# Mutating an antibody Fv against a bacterial WGR domain-containing protein

The antibody covers a surface of its target, a bacterial WGR domain-containing protein, where a loop runs into a strand beside a helix. Proline, valine and aromatic side chains offer nonpolar packing there, among several positively charged arginines.

Target sequence: MREIVVAAASDGRETRYLLEVVQEADHWVSTLGRFSETGELESGRVAPRFYGTTVEQARRRMISVLENQYEEVRVEG

Starting antibody Fv: VH: QITLKESGPTLVKPTQTLTLTCTVSGFSLTEYGVNWIRQPPGKALEWLGVIYLNDFKLYNAAFMSRLTITKDNSKNQVVLTMNNMDPVDTATYYCARDIDDRRSGIFDYWGQGTLVTVSS VL: DIQMTQSPSSLSASVGDRVTITCKASQDIDSILAWYQQKPGKAPKLLIYDASTRATGVPDRFSGSGYGTDFTFTISSLQPEDIATYFCQQYLGFPVTFGQGTKLEIK

In silico complex, binder last:
């Protein structure tokens, strides 16, 4: 599963993230990448990985990280 | 054997800056998040923040304006800096390790804690 | 923030008794809950995570159950060394948050 997540700071600046959830053995793992201001995916992870017993559980934990840091978080498209 | 130990001043005056150091052994700061949690006397634990992979940091919004967490991987140290201390910040301060790199927010190893008293 | 509420606040029981402590989350946290033991003057010790999984080295008299908002921690046969305060903790959302604790004493 791959999603573009847009996070808005309190000043209205937006940052775009790539949220991925992949299967590892008997569980699911979410990772987060960040897009630069020029639209390129930066190398490396910008948050810890989160595991879940379902895709949605792993995804929901990563969304919570962004919701902790930003005023508004939405999925694009 | 995995250990964490908090060090720093035990008495701080109001408005001063608190600096606490967590020294770790038995694991790598490049593979495990280290968190700061405090416990005011007779009250619940409060999570302050974590430092993790790369320069990633996550802070409790209630403390974000005056809280900084940094680390030095070569010294096995994580440093908490908290500005503008107030008597309500009197608490035992712990550093604690995330159980693994996937389940951040569960703490399998804790330091012994250090009581910091904030008073005139 | 997700609030965690424990019940009871304190509890007195005899050696060998079955002890039950409950924890309520202010919103659905699935099974993303841990239980800790804290003895006087000591740091917390992780007992249970993912609602029901015992951490390494934790005796099997300690167990947990629950899903959604209502969670239960059980000591099947209380031992003298189990005198402590017990906390639940959610880690679905940040900041991670703790229950206020249940102080367990032996009669």
């Amino acid at each position: 599963m791959r999603e573009i997540v847009v996070a808005a700071a309190s000043d209205g600046r937006e940052t775009r993230y790539l949220l991925e959830v992949v299967q590892e053995a008997d569980h699911w793992v979410s990772t987060l990448g960040r897009f630069s201001e020029t639209g390129e995916l930066e190398s490396g992870r910008v948050a810890p990985r989160f595991y879940g017993t379902t895709v949605e559980q792993a995804r929901r934990r990563m969304i919570s990280v962004l919701e902790n840091q930003y005023e508004e978080v939405r999925v694009e498209g | 054997q995995i250990t964490l130990k908090e060090s720093g001043p035990t008495l701080v005056k109001p408005t001063q800056t608190l600096t606490l150091t967590c020294t770790v052994s038995g694991f790598s700061l490049t593979e495990y998040g280290v968190n700061w949690i405090r416990q005011p006397p007779g009250k619940a634990l409060e999570w302050l923040g974590v430092i993790y992979l790369n320069d990633f940091k996550l802070y409790n919004a209630a403390f974000m304006s005056r809280l900084t967490i940094t680390k030095d991987n070569s010294k096995n140290q994580v440093v908490l800096t908290m500005n503008n201390m107030d008597p309500v910040d009197t608490a035992t301060y712990y550093c604690a390790r995330d159980i693994d790199d996937r389940r951040s927010g569960i703490f399998d190893y804790w330091g012994q804690g250090t009581l910091v008293t904030v008073s005139s | 923030d997700i609030q965690m509420t424990q019940s009871p606040s304190s509890l007195s029981a005899s050696v060998g008794d079955r002890v039950t402590i409950t924890c309520k989350a202010s919103q659905d946290i699935d099974s993303i809950l841990a239980w800790y033991q804290q003895k006087p003057g000591k740091a917390p010790k992780l007992l249970i995570y993912d609602a029901s999984t015992r951490a390494t080295g934790v005796p099997d008299r300690f167990s947990g159950s629950g899903y959604g908002t209502d969670f239960t921690f059980t000591i099947s046969s209380l031992q003298p060394e189990d005198i402590a305060t017990y906390f639940c903790q959610q880690y679905l959302g940040f900041p991670v948050t703790f229950g206020q604790g249940t102080k367990l004493e032996i009669k």

Residues are numbered sequentially along each chain, not by an antibody scheme. All structures, and all judgments of whether a mutation strengthens, weakens or maintains binding, are computed rather than measured. Each trial modifies the current lead, initially the starting Fv.

## 1. Heavy-chain Leu53→Gln + light-chain Ile32→Leu + Phe94→Val

Predicted binding is essentially unchanged, and the starting design remains the current lead. Heavy-chain residue 53 still only grazes target Arg45, and light-chain residue 32 still rests against target Gln57. Light-chain Phe94 contacts target Phe50, Val65 and Asn68, with a backbone hydrogen bond to Ser64, whereas the smaller valine simply lies against Ser64 and Asn68. These losses appear either inexpensive or offset by the other mutations.

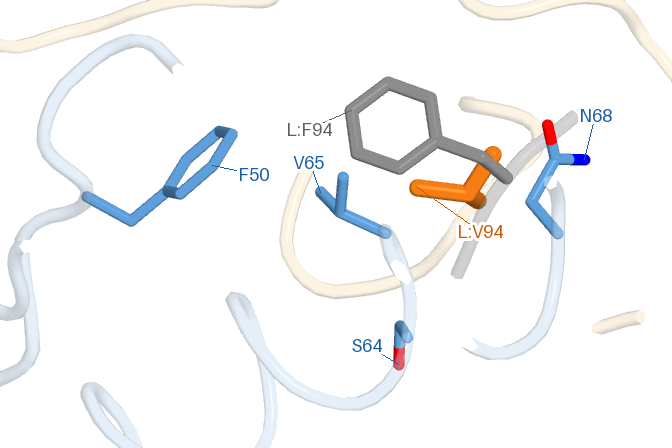
Light-chain Phe94→Val, with the old side chain in gray, the new in orange, and target Phe50, Ser64, Val65 and Asn68 in blue. Only one of the repeated predictions is pictured each time, with dashes for its possible hydrogen bonds; the discussion ignores those that don't recur across predictions.

## 2. Heavy-chain Asp101→Ser + light-chain Phe94→Ile

This pair ranks lower and is discarded. Heavy-chain Asp101 forms a salt bridge and a backbone hydrogen bond with target Arg49. Serine cannot supply the charge, a plausible cost, but light-chain position 94 loses its ring at the same time. The variant cannot be placed reliably on the target, so the cause remains uncertain.

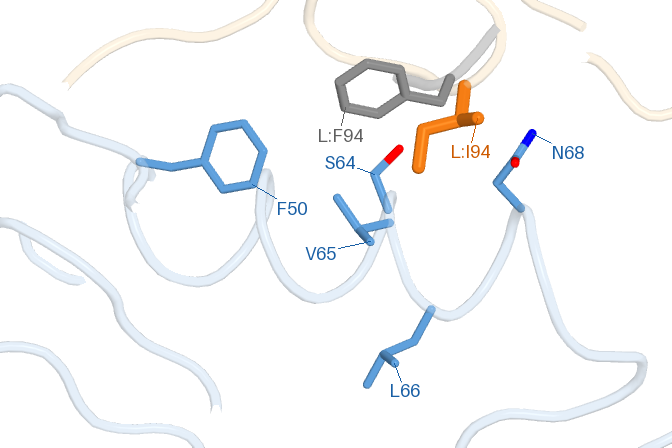
Light-chain Phe94→Ile, laid onto the earlier design's pose, near target Phe50, Ser64, Val65 and Asn68.

## 3. Heavy-chain Asn54→Glu + light-chain Ile32→Leu

Computed binding goes up sharply, and this variant becomes the current lead. Heavy-chain Asn54 hydrogen-bonds to the backbone of target Arg45, whereas glutamate forms a salt bridge with its side chain. The pose shifts, bringing heavy-chain Phe56 against target Arg45 and the backbone of heavy-chain Ala61 into a hydrogen bond with target Asn68. Light-chain Leu32 keeps the contact with target Gln57. The new charge pair is the likelier source of the gain, although neither mutation is tested alone.

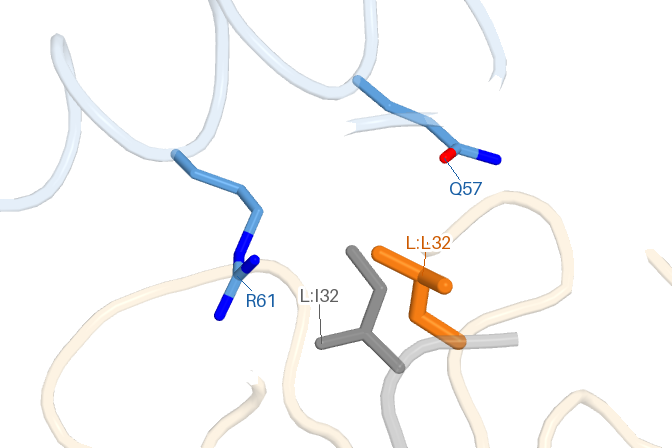
Light-chain Ile32→Leu beside target Gln57 and Arg61.

## 4. Light-chain Leu32→Phe + Phe94→Tyr

The variant scores below the current lead and is dropped. Locally, both larger side chains add contacts, Phe32 with target Arg61 and Tyr94 with target Asn68. In the heavy chain, however, Glu54 and Phe56 release target Arg45, which meets heavy-chain Tyr52 and Leu53 instead, and Ala61 loses its bond to target Asn68. The added bulk may disturb the fit across the interface.

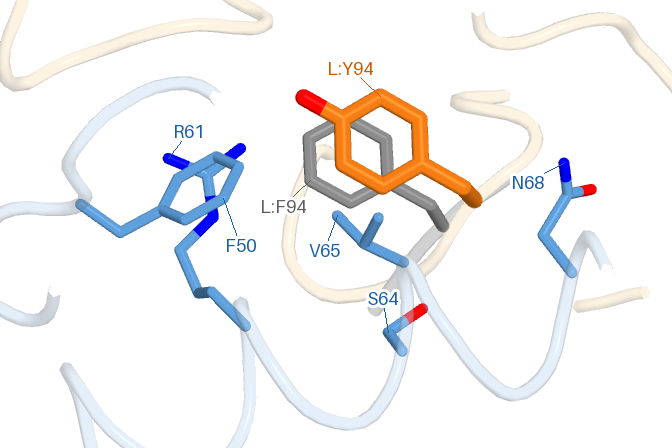
Light-chain Phe94→Tyr among target Phe50, Arg61, Ser64, Val65 and Asn68.

## 5. Light-chain Leu32→Tyr

Predicted binding is greatly reduced, so leucine stays. Tyrosine exchanges the contact with target Gln57 for packing against Tyr51 and Arg61 and hydrogen bonds to the backbone of Tyr51 and Gly52. The antibody shifts, and the heavy-chain Glu54 salt bridge and Ala61 hydrogen bond disappear. The new local bonds apparently fail to repay what is lost farther away.

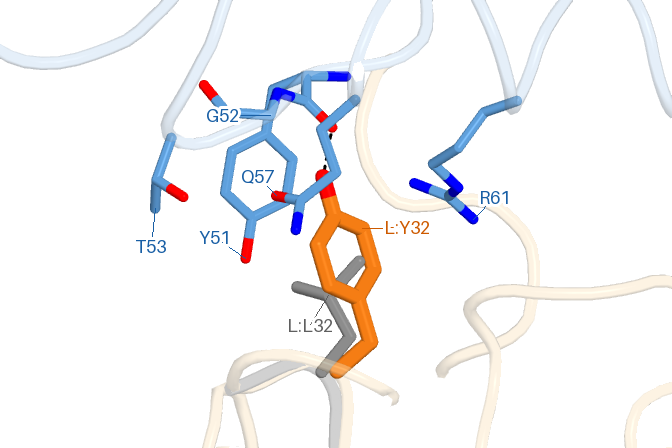
Light-chain Leu32→Tyr, with the old binder laid onto the new pose, near target Tyr51, Gly52, Gln57 and Arg61.

## 6. Heavy-chain Arg103→Met

Computed binding goes down, and the mutation is not kept. In the current lead, Arg103 lies against target Pro48 and Phe50 and hydrogen-bonds to the Arg49 backbone, while its own backbone bonds to target Arg61. Methionine preserves only the packing, and the heavy-chain Glu54 salt bridge is again lost. Nonpolar contact alone seems insufficient for a side chain occupying this spot.

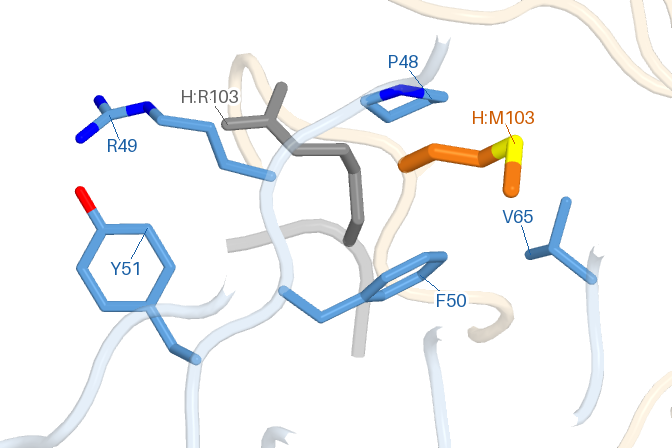
Heavy-chain Arg103→Met beside target Pro48, Arg49, Phe50 and Tyr51.

## 7. Heavy-chain Ser104→Gln

This single mutation ranks higher and joins the current lead. Serine offers only a backbone hydrogen bond to target Arg61. Glutamine retains it, lies against target Phe50, and uses its side chain to bond with both Arg61 and the Arg49 backbone. Its longer reach and its amide, which can donate and accept hydrogen bonds, probably suit the gap between loop and helix. Neighbouring heavy-chain Arg103 gives up its contacts with target Pro48 and Arg49, while light-chain Leu32 and Tyr91 gain contacts with target Arg61.

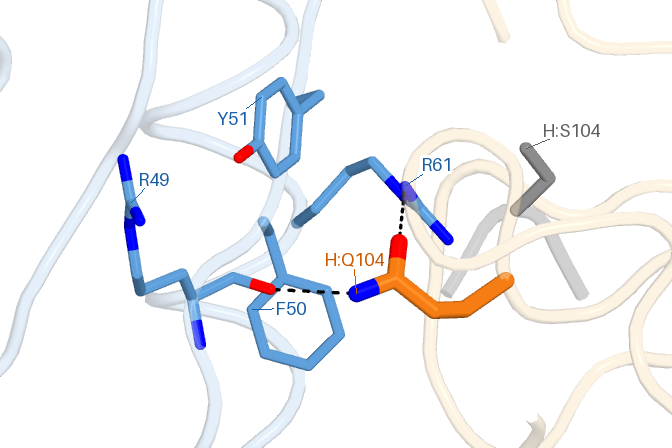
Heavy-chain Ser104→Gln among target Arg49, Phe50, Tyr51 and Arg61.

## 8. Heavy-chain Tyr52→Trp + Asp55→Gly + light-chain Gly93→Arg

Predicted binding is improved, and all three mutations are carried forward. At heavy-chain position 52, the broader tryptophan ring extends the packing from target Pro48 to Phe50. Position 55 makes no lasting contact before or after. Light-chain Gly93 scarcely reaches target Ser64, whereas arginine lies along both Ser64 and Arg60, despite the latter's like charge. Fuller packing could explain the gain, but the individual contributions are unresolved.

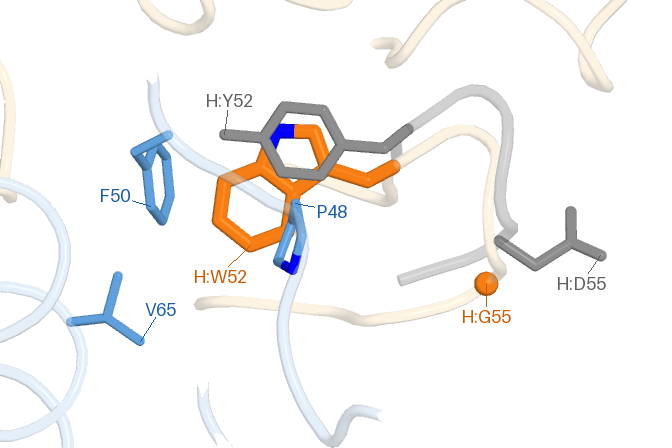
Heavy-chain Tyr52→Trp + Asp55→Gly with target Pro48, Phe50 and Val65.

## 9. Heavy-chain Asp101→Glu + Arg103→His

The variant ranks level with the current lead, which is retained. Both positions are by now peripheral: with either side chain, residue 101 only brushes target Arg49 and Tyr51, and residue 103 only brushes target Arg61. A backbone hydrogen bond from heavy-chain Arg102 to target Arg61 is lost without evident cost.

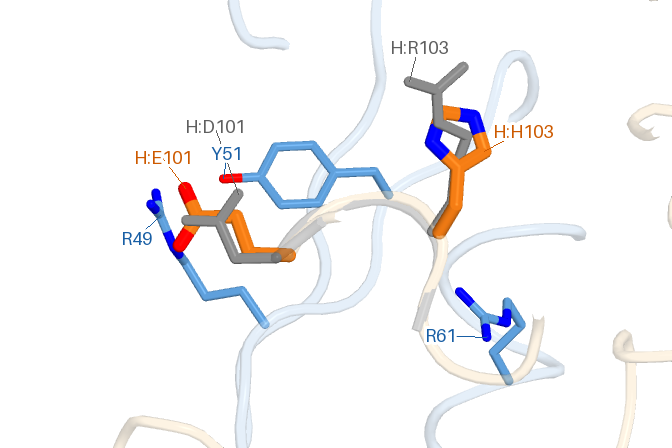
Heavy-chain Asp101→Glu + Arg103→His near target Arg49, Tyr51 and Arg61.

## 10. Heavy-chain Arg103→His

On its own, this mutation leaves computed binding about the same and is not adopted. Histidine, like arginine, makes only glancing contact with target Arg61. The contrast with methionine in trial 6 probably reflects context, since heavy-chain Gln104 now supplies the bond to the target Arg49 backbone.

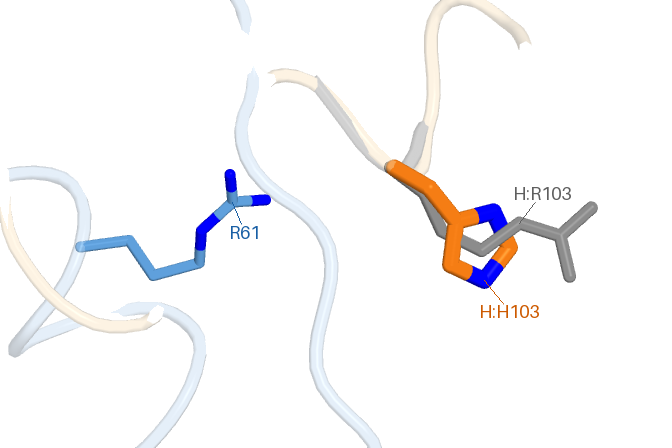
Heavy-chain Arg103→His beside target Arg61.

## 11. Heavy-chain Arg103→His + Ile106→Val

Predicted binding holds steady, and the current lead stands. Residue 103 remains marginal, and neither isoleucine nor valine at 106 engages the target consistently. Light-chain Asp30 gains a salt bridge with target Arg60 while light-chain Tyr91 loses its bond to target Arg61, among other small rearrangements that may cancel out.

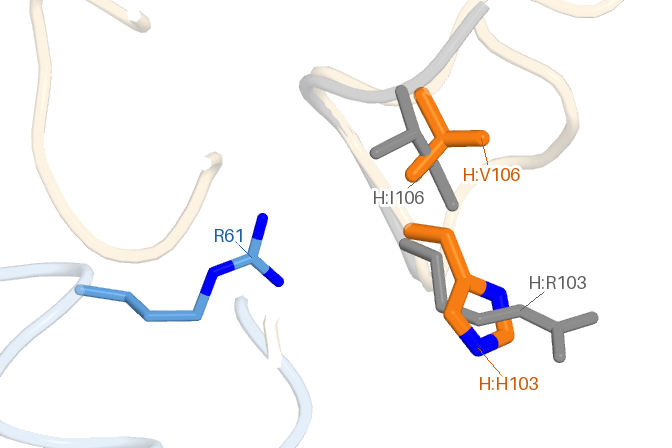
Heavy-chain Arg103→His + Ile106→Val with target Arg61.

## 12. Light-chain Ser31→Asn

The ranking hardly moves, so serine is kept. Both side chains sit at the edge of contact with target Gln57. Nearby, light-chain Asp28 gains a backbone hydrogen bond to target Arg60 as light-chain Arg93 withdraws from it, with no apparent net benefit.

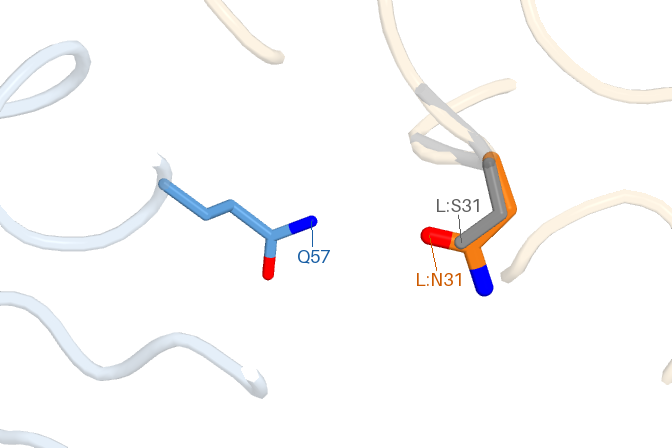
Light-chain Ser31→Asn beside target Gln57.

## 13. Light-chain Leu32→Tyr

In this newer background, tyrosine scores below the current lead and is rejected. It preserves leucine's packing against target Gln57 and Arg61 and adds a hydrogen bond to the Tyr51 backbone. However, heavy-chain Arg102 loses its bond to target Arg61, and light-chain Asp30 its packing against target Gln57. Together with trials 4 and 5, this suggests that a ring here is accommodated at the expense of other contacts.

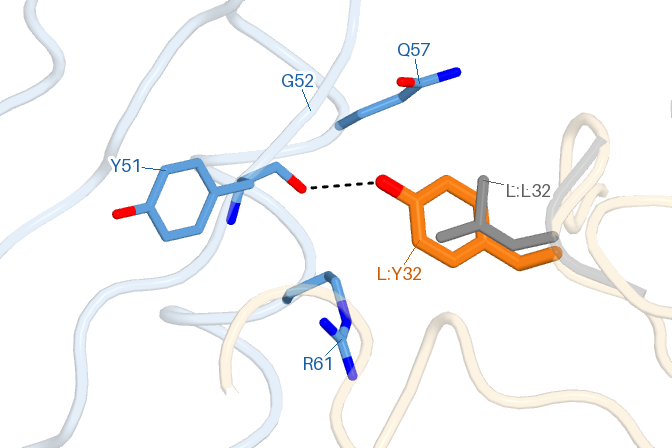
Light-chain Leu32→Tyr among target Tyr51, Gly52, Gln57 and Arg61.

## 14. Heavy-chain Glu54→Trp + Lys57→Tyr + Gln104→Asp

Computed binding falls steeply, and the current lead is unaltered. Trp54 can lie against target Arg45 but cannot form the salt bridge. Asp104, shorter than glutamine and lacking its hydrogen-bond donor, stays against target Phe50 but loses the side-chain bonds to Arg49 and Arg61. Residue 57 remains barely within reach of target Gln69. The losses at 54 and 104 are the probable causes, in unknown proportion.

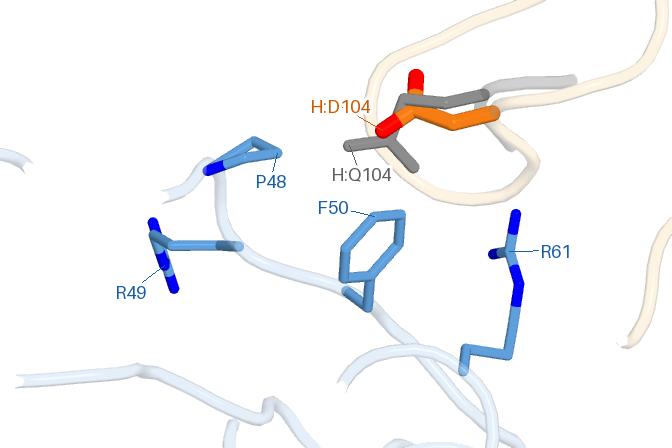
Heavy-chain Gln104→Asp among target Pro48, Arg49, Phe50 and Arg61.

## 15. Light-chain Tyr91→Val + Leu92→Ile + Arg93→Tyr

This variant ranks far lower and is set aside. Val91 keeps the backbone bond to target Arg61, residue 92 moves from target Arg60 to Gln57 and Arg61, and Tyr93 covers target Arg60, Arg61 and Ser64 without arginine's charge repulsion. These contacts do not explain so large a decline.

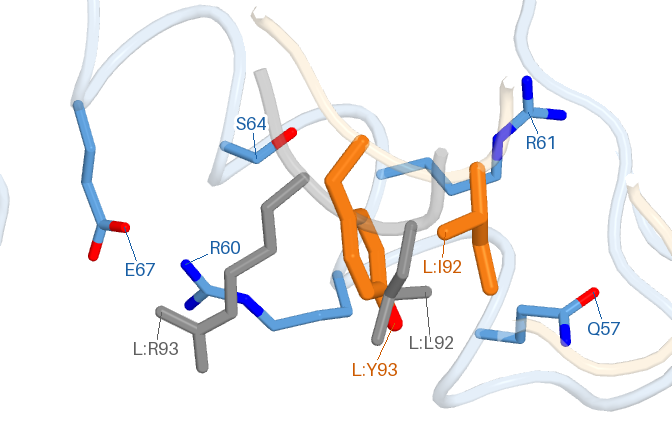
Light-chain Leu92→Ile + Arg93→Tyr near target Gln57, Arg60, Arg61 and Ser64.

## 16. Heavy-chain Glu54→Asn + Gln104→Ser + light-chain Tyr91→Arg

Predicted binding is reduced, and none of the mutations is kept. The heavy-chain reversions remove the salt bridge to target Arg45 and the side-chain bonds to Arg49 and Arg61. Light-chain Arg91 keeps its backbone bond to target Arg61 but places a positive charge beside it. Any of these changes could contribute.

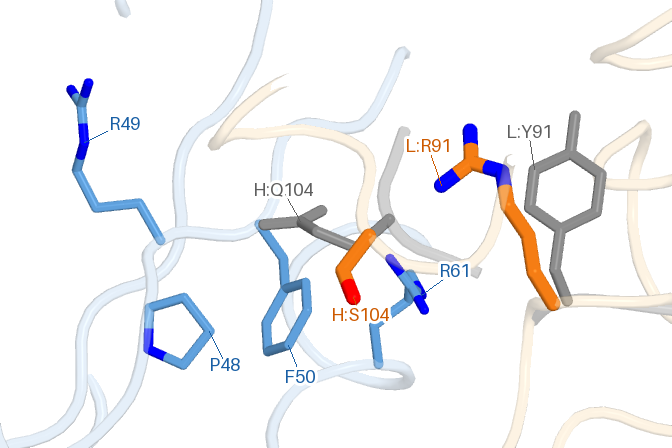
Heavy-chain Gln104→Ser + light-chain Tyr91→Arg with target Pro48, Arg49, Phe50 and Arg61.

## The final design and what the target favors

The best design is that of trial 8, which ranks far above the start and has a confidently predicted interface. It carries heavy-chain Tyr52→Trp + Asn54→Glu + Asp55→Gly + Ser104→Gln and light-chain Ile32→Leu + Gly93→Arg.

Final antibody Fv: VH: QITLKESGPTLVKPTQTLTLTCTVSGFSLTEYGVNWIRQPPGKALEWLGVIWLEGFKLYNAAFMSRLTITKDNSKNQVVLTMNNMDPVDTATYYCARDIDDRRQGIFDYWGQGTLVTVSS VL: DIQMTQSPSSLSASVGDRVTITCKASQDIDSLLAWYQQKPGKAPKLLIYDASTRATGVPDRFSGSGYGTDFTFTISSLQPEDIATYFCQQYLRFPVTFGQGTKLEIK

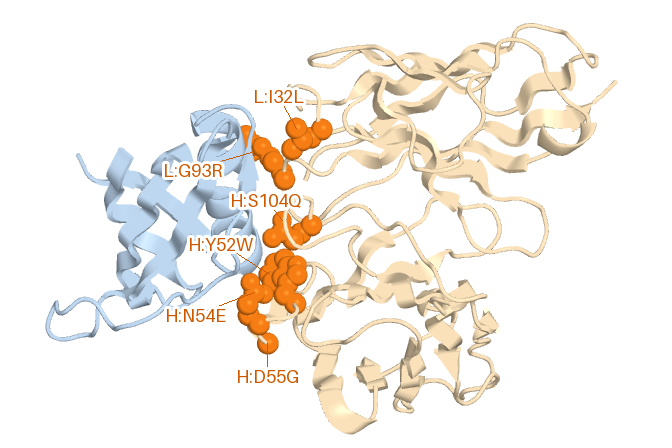
The final complex, with the target in pale blue, the antibody in pale orange, and side chains that differ from the start as orange spheres.

In the heavy chain, the predictions favor an acidic side chain at 54 to pair with target Arg45, and aromatic rings at 52 and 56 to cover the target surface around Pro48. Position 104 is best served by glutamine, whose long, neutral side chain links the target's Arg49 backbone to Arg61; this is the only gain traced to a single mutation. With it in place, heavy-chain 101, 103 and 106 and light-chain 31 tolerate the substitutions tried.

Along the target helix, the favored design uses leucines at heavy-chain 58 and light-chain 32 and 92, together with light-chain Tyr91, Arg93 and Phe94. The predictions argue against an aromatic ring at light-chain 32, against replacing light-chain 91 to 93 together, and against surrendering the polar side chains at heavy-chain 54 and 104. Above all, they disfavor extra local contacts that come at the price of the salt bridge to target Arg45.